# A nanobody against HigA, one replacement at a time

A methionine sits on a helix of HigA, the killer suppression protein from Hyphomicrobiales, offering a flexible, greasy side chain to the nanobody we start with. Acidic residues lie close by, so this site mixes hydrophobic surface with negative charge.

The target sequence, possibly one domain of the protein: MELAFETFELRSICERRRAATAAIGQAAARELEQRLADLVASDDVEMLSTLFPGEILDRTPTERSIRLQAGYDIIFCASHVKTPKLPCGATDWANVSRIRITGIEPVHG

The starting nanobody: DVQLVESGGGLVQPGGSLRLSCAASESIFGVKSLAWYRQGPGEQRELVAVILSSGTTGYADSVKGRFTISRDNAKNMVYLLMSNLRPEDTAVYYCNRSRKPPWGQGTQVTVSS

Predicted starting complex, target first:
């Protein structure tokens, strides 16, 4: 699937190991690198939920997150020219194959 | 374009086993994901199992522990080993690299006493 990034800083953290380590620590940086590789290899968000059960969390009708065991959430939304939507207006994640990373946040208890 | 052809379906009793095969028309080396989908009578097509080029696998909850996906890059084959089959596994099974067309003809699996 295709990845985009909301900001230059997020792209740097996601594409550069040293930037990731400085921002979220070595353990989370390794886990982030592994999950991003799996994102690129996967065809859509449904495959991610099948590959990583319990790690893909709903946040809002248009946002989901990937929860790293190292205590960070990777937040994303769909990034299609015309985003697939359910009748209720929520993102139709089964048909999403392009996402934008919008944040990386520590998990607070 | 890689063409994928499903085979190995049939009629089997509950508790039985089958191995489905998916033959690719050309090398699957560069194909990052390969998956099995199924569609039962009057149902939507659902993802059953996925295998990434890294070897990482995933399964729908309904088949976890009973089905095993594998790939043989040397033979350009993807397999689905189905064990402990149940009537609710009755469906046409499709092999594809994505949820998008084109779809093959599929292979019918019928689990019935």
């Amino acid at each position: 699937m295709e990845l985009a990034f909301e900001t230059f800083e997020l792209r740097s953290i996601c594409e550069r190991r040293r930037a990731a380590t400085a921002a979220i620590g070595q353990a989370a940086a390794r886990e982030l690198e592994q999950r991003l590789a799996d994102l690129v290899a996967s065809d859509d968000v449904e495959m991610l939920s099948t590959l990583f059960p319990g790690e893909i969390l709903d946040r809002t009708p248009t946002e989901r997150s990937i929860r790293l065991q190292a205590g960070y959430d990777i937040i994303f939304c769909a990034s299609h020219v015309k985003t697939p939507k359910l009748p209720c207006g929520a993102t139709d994640w089964a048909n999403v194959s392009r996402i934008r990373i919008t944040g990386i946040e520590p998990v607070h208890g | 374009d890689v063409q994928l052809v499903e085979s190995g379906g049939g009629l089997v009793q509950p508790g039985g086993s089958l191995r489905l095969s998916c033959a690719a028309s050309e090398s699957i080396f560069g194909v990052k994901s390969l998956a099995w989908y199924r569609q039962g009578p009057g149902e939507q097509r659902e993802l059953v199992a996925v295998i990434l080029s890294s070897g990482t696998t995933g399964y729908a909850d309904s088949v976890k522990g009973r089905f095993t996906i594998s790939r043989d890059n040397a033979k350009n084959m993807v397999y689905l080993l189905m064990s402990n089959l149940r009537p609710e596994d009755t469906a046409v099974y499709y092999c594809n690299r994505s949820r998008k067309p084109p779809w093959g003809q599929g292979t019918q699996v019928t689990v019935s006493s």

Numbering runs sequentially along each chain, without an antibody scheme. The structures and binding effects here, however plausible, are computed and not measured.

That methionine is the target's Met47, and the binder's Ser33, Leu47 and Val50 all rest against it. Toward one side, the binder's Lys32 and Leu52 meet the target's Ala41. Toward another, its Arg99 forms salt bridges with the target's Asp44 and Glu46. Each candidate changes the running best, initially this starting design, and is compared with it.

## Arg97Asn

The binder's Arg97, in CDR3, only grazes the target's Asp43 and Met47. Should Arg97Asn be considered a gain-of-binding variant?

No, predicted binding is about level, and the starting design stays. Asparagine still brushes Asp43. The binder gains hydrogen bonds from Ser33 to Asp43 and from Ser54 and Thr56 to the target's Asp38, while Ser33 loses its packing with Met47 and Ser98 with Asp43. The gains and losses may cancel.

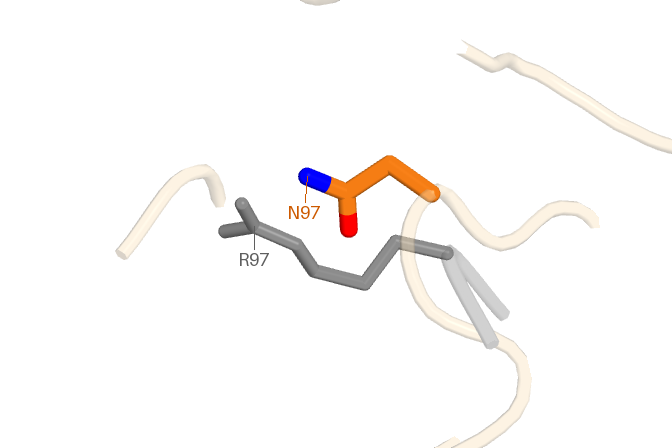
Arg97Asn, with no target residue near enough to draw; close-ups show the old side chain in gray, the new in orange and target residues in blue. The close-ups each come from a single predicted structure, whose polar contacts are dashed; some don't hold up in repeat predictions, and the text doesn't count them.

## Arg97Phe

Does Arg97Phe, putting a ring in place of that same loosely engaged arginine, weaken or strengthen the grip?

It weakens the modelled grip and is dropped. Phenylalanine only skims Asp43. The Ser33 and Ser54 hydrogen bonds appear again, and Ser98 again loses its packing. A bulky hydrophobe may suit this acidic edge less than a polar residue does.

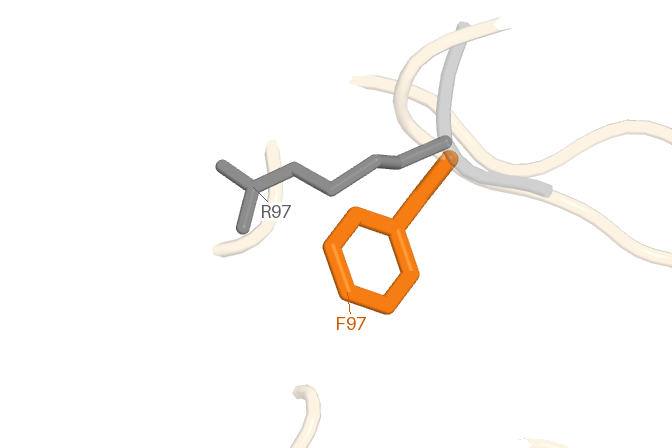
Arg97Phe, with no target residue close enough to appear.

## Thr57Asn

The binder's Thr57, in CDR2, lightly touches the target's Leu51. How would you describe the impact of Thr57Asn?

Positive, the prediction says, and this becomes the running best. Asparagine touches Leu51 just as lightly, so the contacts leave the gain unexplained.

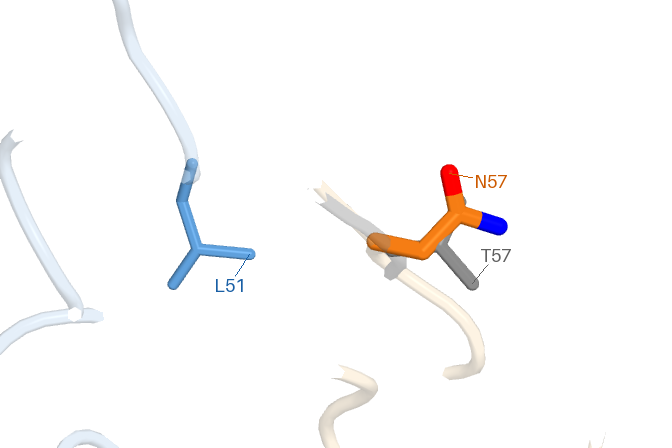
Thr57Asn beside the target's Leu51.

## Thr56Ile

Next door, the binder's Thr56 now leans on the target's Phe52. Might the Thr56Ile variant be expected to bind more poorly?

No, it should bind better, and it is carried forward with Asn57. Isoleucine keeps the Phe52 contact. Both side chains are beta-branched, but isoleucine trades the hydroxyl for more hydrocarbon, probably a better match for an aromatic ring.

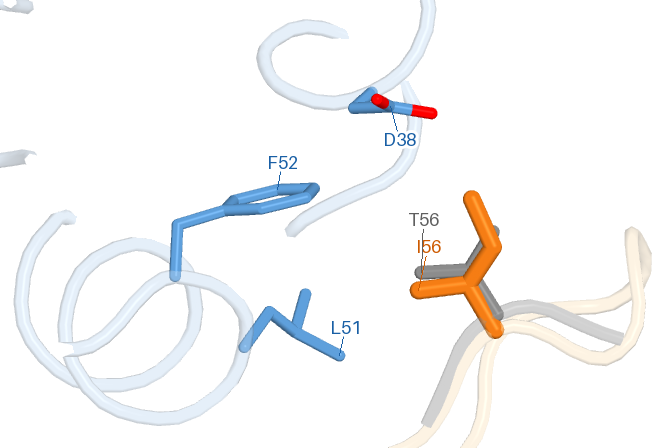
Thr56Ile with the target's Asp38, Leu51 and Phe52.

## Leu52Gln

The binder's Leu52, in CDR2, nestles against the target's Asp38, Ala41 and Leu51. Suppose someone swaps in Leu52Gln. Is that an upgrade?

No, it is a large predicted downgrade, so leucine stays. Glutamine keeps Leu51 and hydrogen-bonds to the target's Ser42 and Asp38 backbone, but gives up Ala41. The binder's Arg99 also loses touch with the target's Ala94. Polar groups pay to shed their water, and the new bonds apparently cannot replace leucine's hydrophobic fit.

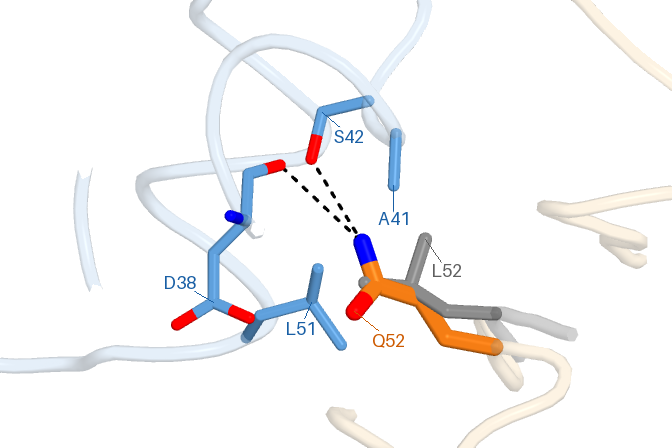
Leu52Gln among the target's Asp38, Ala41, Ser42 and Leu51.

## Lys32Leu

The binder's Lys32, in CDR1, lies against the target's Ala41. Quick question: does Lys32Leu make it bind better?

No, computed binding is far worse, and the replacement is discarded. Leucine finds no stable partner, and the binder's Ser33 comes away from Met47. The loss may reflect how the whole binder settles in this model as much as the side chain itself.

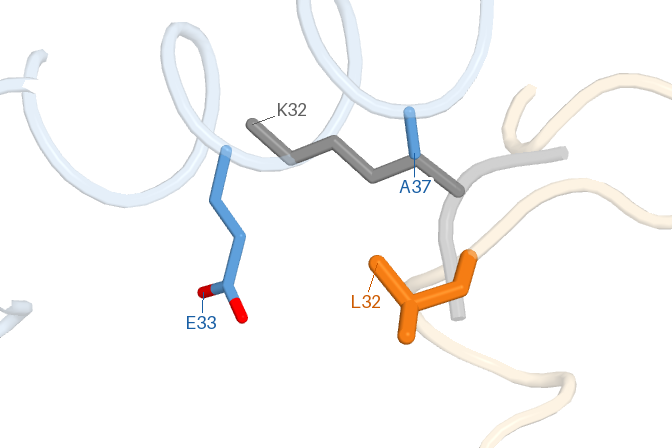
Lys32Leu, with the old binder laid onto the new pose, near the target's Glu33 and Ala37.

## Arg99Ile

In the running best, Arg99 of CDR3 forms a salt bridge with the target's Glu46 and rests on Ala94. Does Arg99Ile count as a gain-of-binding variant?

No, it is predicted to lose a great deal, and arginine remains. Isoleucine makes only glancing contact with the target's Asp44, Ala94 and Asn95. The likely cost is the salt bridge, which a short, uncharged side chain cannot make.

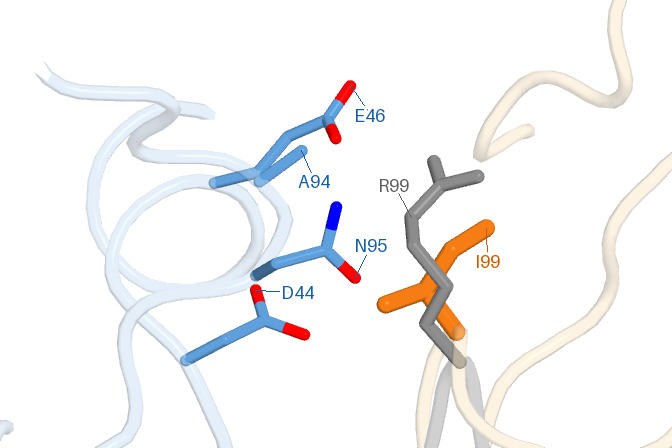
Arg99Ile near the target's Asp44, Glu46, Ala94 and Asn95.

## Arg99Lys

Starting from the same arginine, with its hold on Glu46 and Ala94, does Arg99Lys loosen or tighten the grip?

Neither: the modelled grip is essentially unchanged, and the running best stands. Lysine keeps the Glu46 salt bridge and hydrogen-bonds to the Ala94 backbone. What matters here seems to be a positive charge with enough reach.

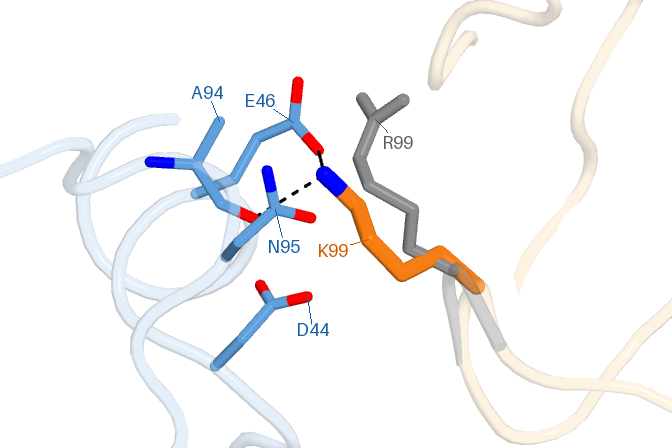
Arg99Lys with the target's Asp44, Glu46, Ala94 and Asn95.

## Ser98Lys

The binder's Ser98, also in CDR3, sits against the target's Asp43. What impact does Ser98Lys have?

Negative, by the prediction, so serine is kept. Lysine contacts Asp43 without forming a salt bridge, and neighboring Arg99 loses its Ala94 contact. The longer side chain may disturb the loop while earning nothing for its charge.

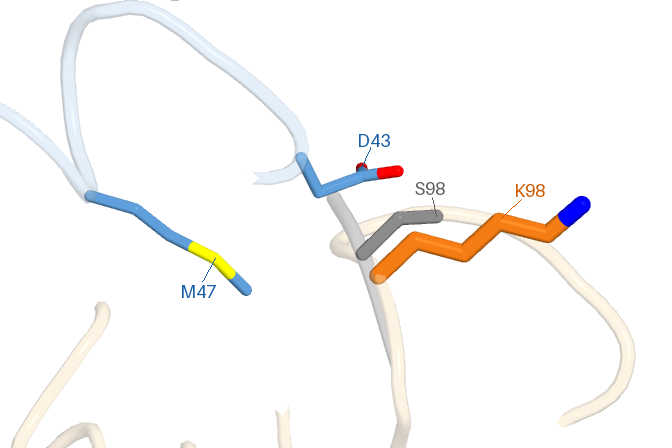
Ser98Lys next to the target's Asp43 and Met47.

## Tyr59His

The binder's Tyr59, in CDR2, just brushes the target's Thr50. Would we expect Tyr59His to bind more poorly?

No, better binding is expected, and His59 joins Ile56 and Asn57 in the running best. The smaller ring has the same faint contact with Thr50, and nothing in the contacts accounts for the improvement.

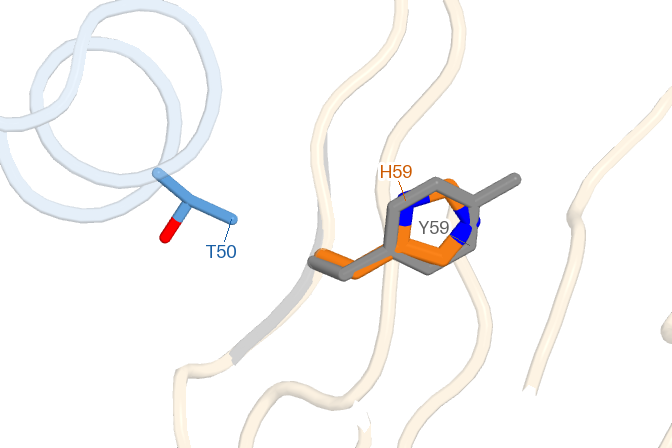
Tyr59His beside the target's Thr50.

## Lys32Leu on the His59 background

With His59 in place, the binder's Lys32 still lies against Ala41. Suppose we swap in Lys32Leu now. Is it an upgrade?

No, the prediction is more of a wash, and lysine stays. This time leucine holds on to Ala41. The earlier large loss therefore looks dependent on background or modelled pose, and a positive charge here may not be essential.

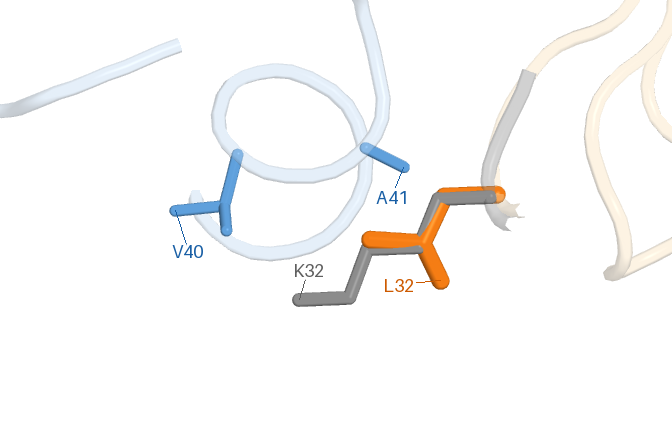
Lys32Leu near the target's Val40 and Ala41.

## Ser33Phe

The binder's Ser33, in CDR1, now only skims the target's Ala41, Asp43 and Met47. Does Ser33Phe improve binding?

No, predicted binding falls steeply, and the candidate is set aside. The ring presses against the target's Ala41, Ser42, Met47, Leu48 and Leu51, and the binder's Lys32 gains a salt bridge with Asp38. Yet the binder's Leu52 loses Asp38 and Ala41, and Ile56 loses Phe52. The ring probably wedges CDR2 away from its partners.

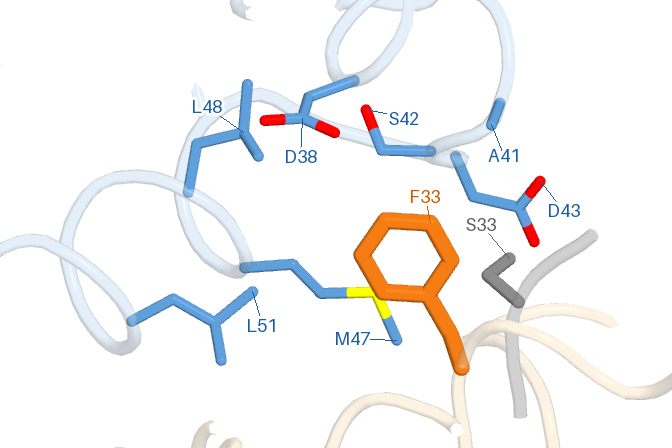
Ser33Phe among the target's Asp38, Ala41, Ser42, Asp43, Met47, Leu48 and Leu51.

## Leu52Ala

The binder's Leu52 still spans Asp38, Ala41 and Leu51. Should we call Leu52Ala a gain-of-binding variant?

No, the computed loss is large, and leucine is retained. Alanine reaches only Leu51, and the binder's Leu47 slips off Met47, although its Lys100 gains a hydrogen bond to the target's Ser97. Taken with glutamine, this suggests the position needs both bulk and hydrophobicity.

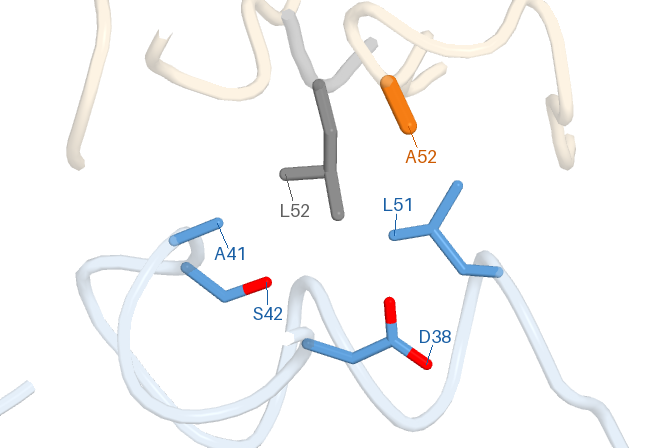
Leu52Ala with the target's Asp38, Ala41, Ser42 and Leu51.

## Lys32Val

Back at the binder's Lys32 and its contact with Ala41, does Lys32Val weaken or strengthen the hold?

It weakens the predicted hold and is not kept. Valine still meets Ala41, so the contacts give no clear reason. Its short, branched shape may fit less well than lysine or, on this background, leucine.

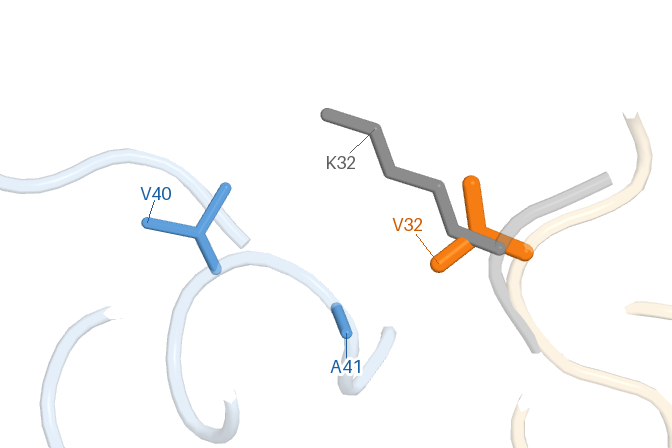
Lys32Val beside the target's Val40 and Ala41.

## Arg99Pro

The binder's Arg99 continues to pair with Glu46 and lean on Ala94. How would you describe the effect of Arg99Pro?

Strongly negative in the model, so arginine stays. Proline merely grazes the target's Asp43 and Asp44. Like isoleucine, it forfeits the salt bridge, and its ring may also constrain CDR3.

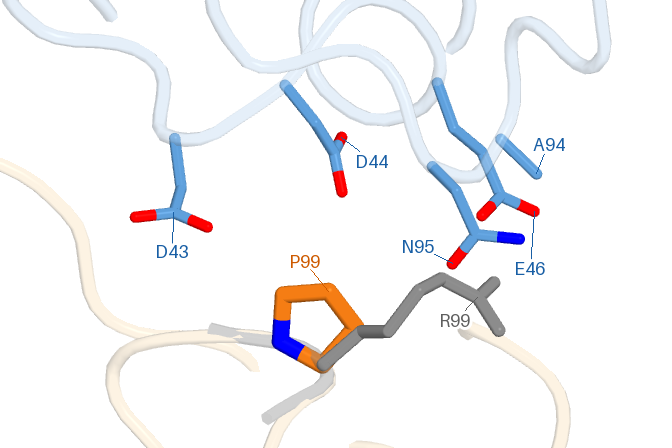
Arg99Pro near the target's Asp43, Asp44, Glu46, Ala94 and Asn95.

## Phe29Ala

The binder's Phe29, in CDR1, has no lasting contact with the target. Might Phe29Ala bind more poorly?

No, predicted binding is similar, and the running best is unchanged. Alanine makes no lasting contact either, as fits a position outside the interface.

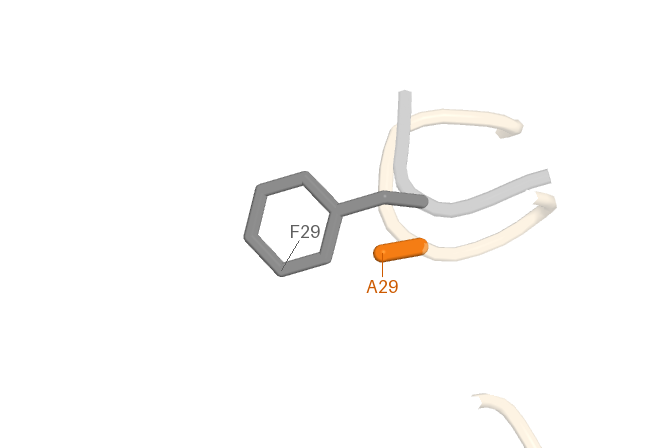
Phe29Ala, with no target residue within drawing range.

## The resulting design: Thr56Ile + Thr57Asn + Tyr59His

The overall best carries these CDR2 replacements. It is predicted to bind far better than the starting nanobody, and its interface is modelled with confidence.

Its sequence: DVQLVESGGGLVQPGGSLRLSCAASESIFGVKSLAWYRQGPGEQRELVAVILSSGINGHADSVKGRFTISRDNAKNMVYLLMSNLRPEDTAVYYCNRSRKPPWGQGTQVTVSS

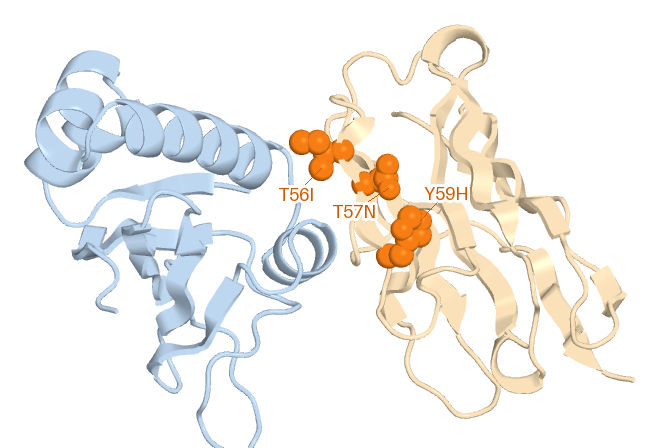
The whole final complex, with the target in pale blue, the binder in pale orange and the side chains that differ from the start as orange spheres.

## What HigA wants from a binder

The predictions favor hydrophobic cover for the target's helical surface and adjoining loop. The binder's Leu47 and Val50, never varied here, cover Met47 and Thr50. Leu52 spans the target's Asp38, Ala41 and Leu51, and isoleucine at binder position 56 suits the target's Phe52.

They also favor a long, positive side chain at binder position 99, arginine or lysine, to pair with the target's Glu46. Lysine is the safest choice tried at binder position 32, against Ala41. Asn57 and His59 help at the binder's rim, for reasons the contacts do not reveal.

The predictions argue against shrinking the binder's Leu52 or making it polar, removing the charge at 99, and putting phenylalanine at 33 or 97, lysine at 98 or valine at 32. In these models, extra contacts are a poor trade when they displace the packing already in place.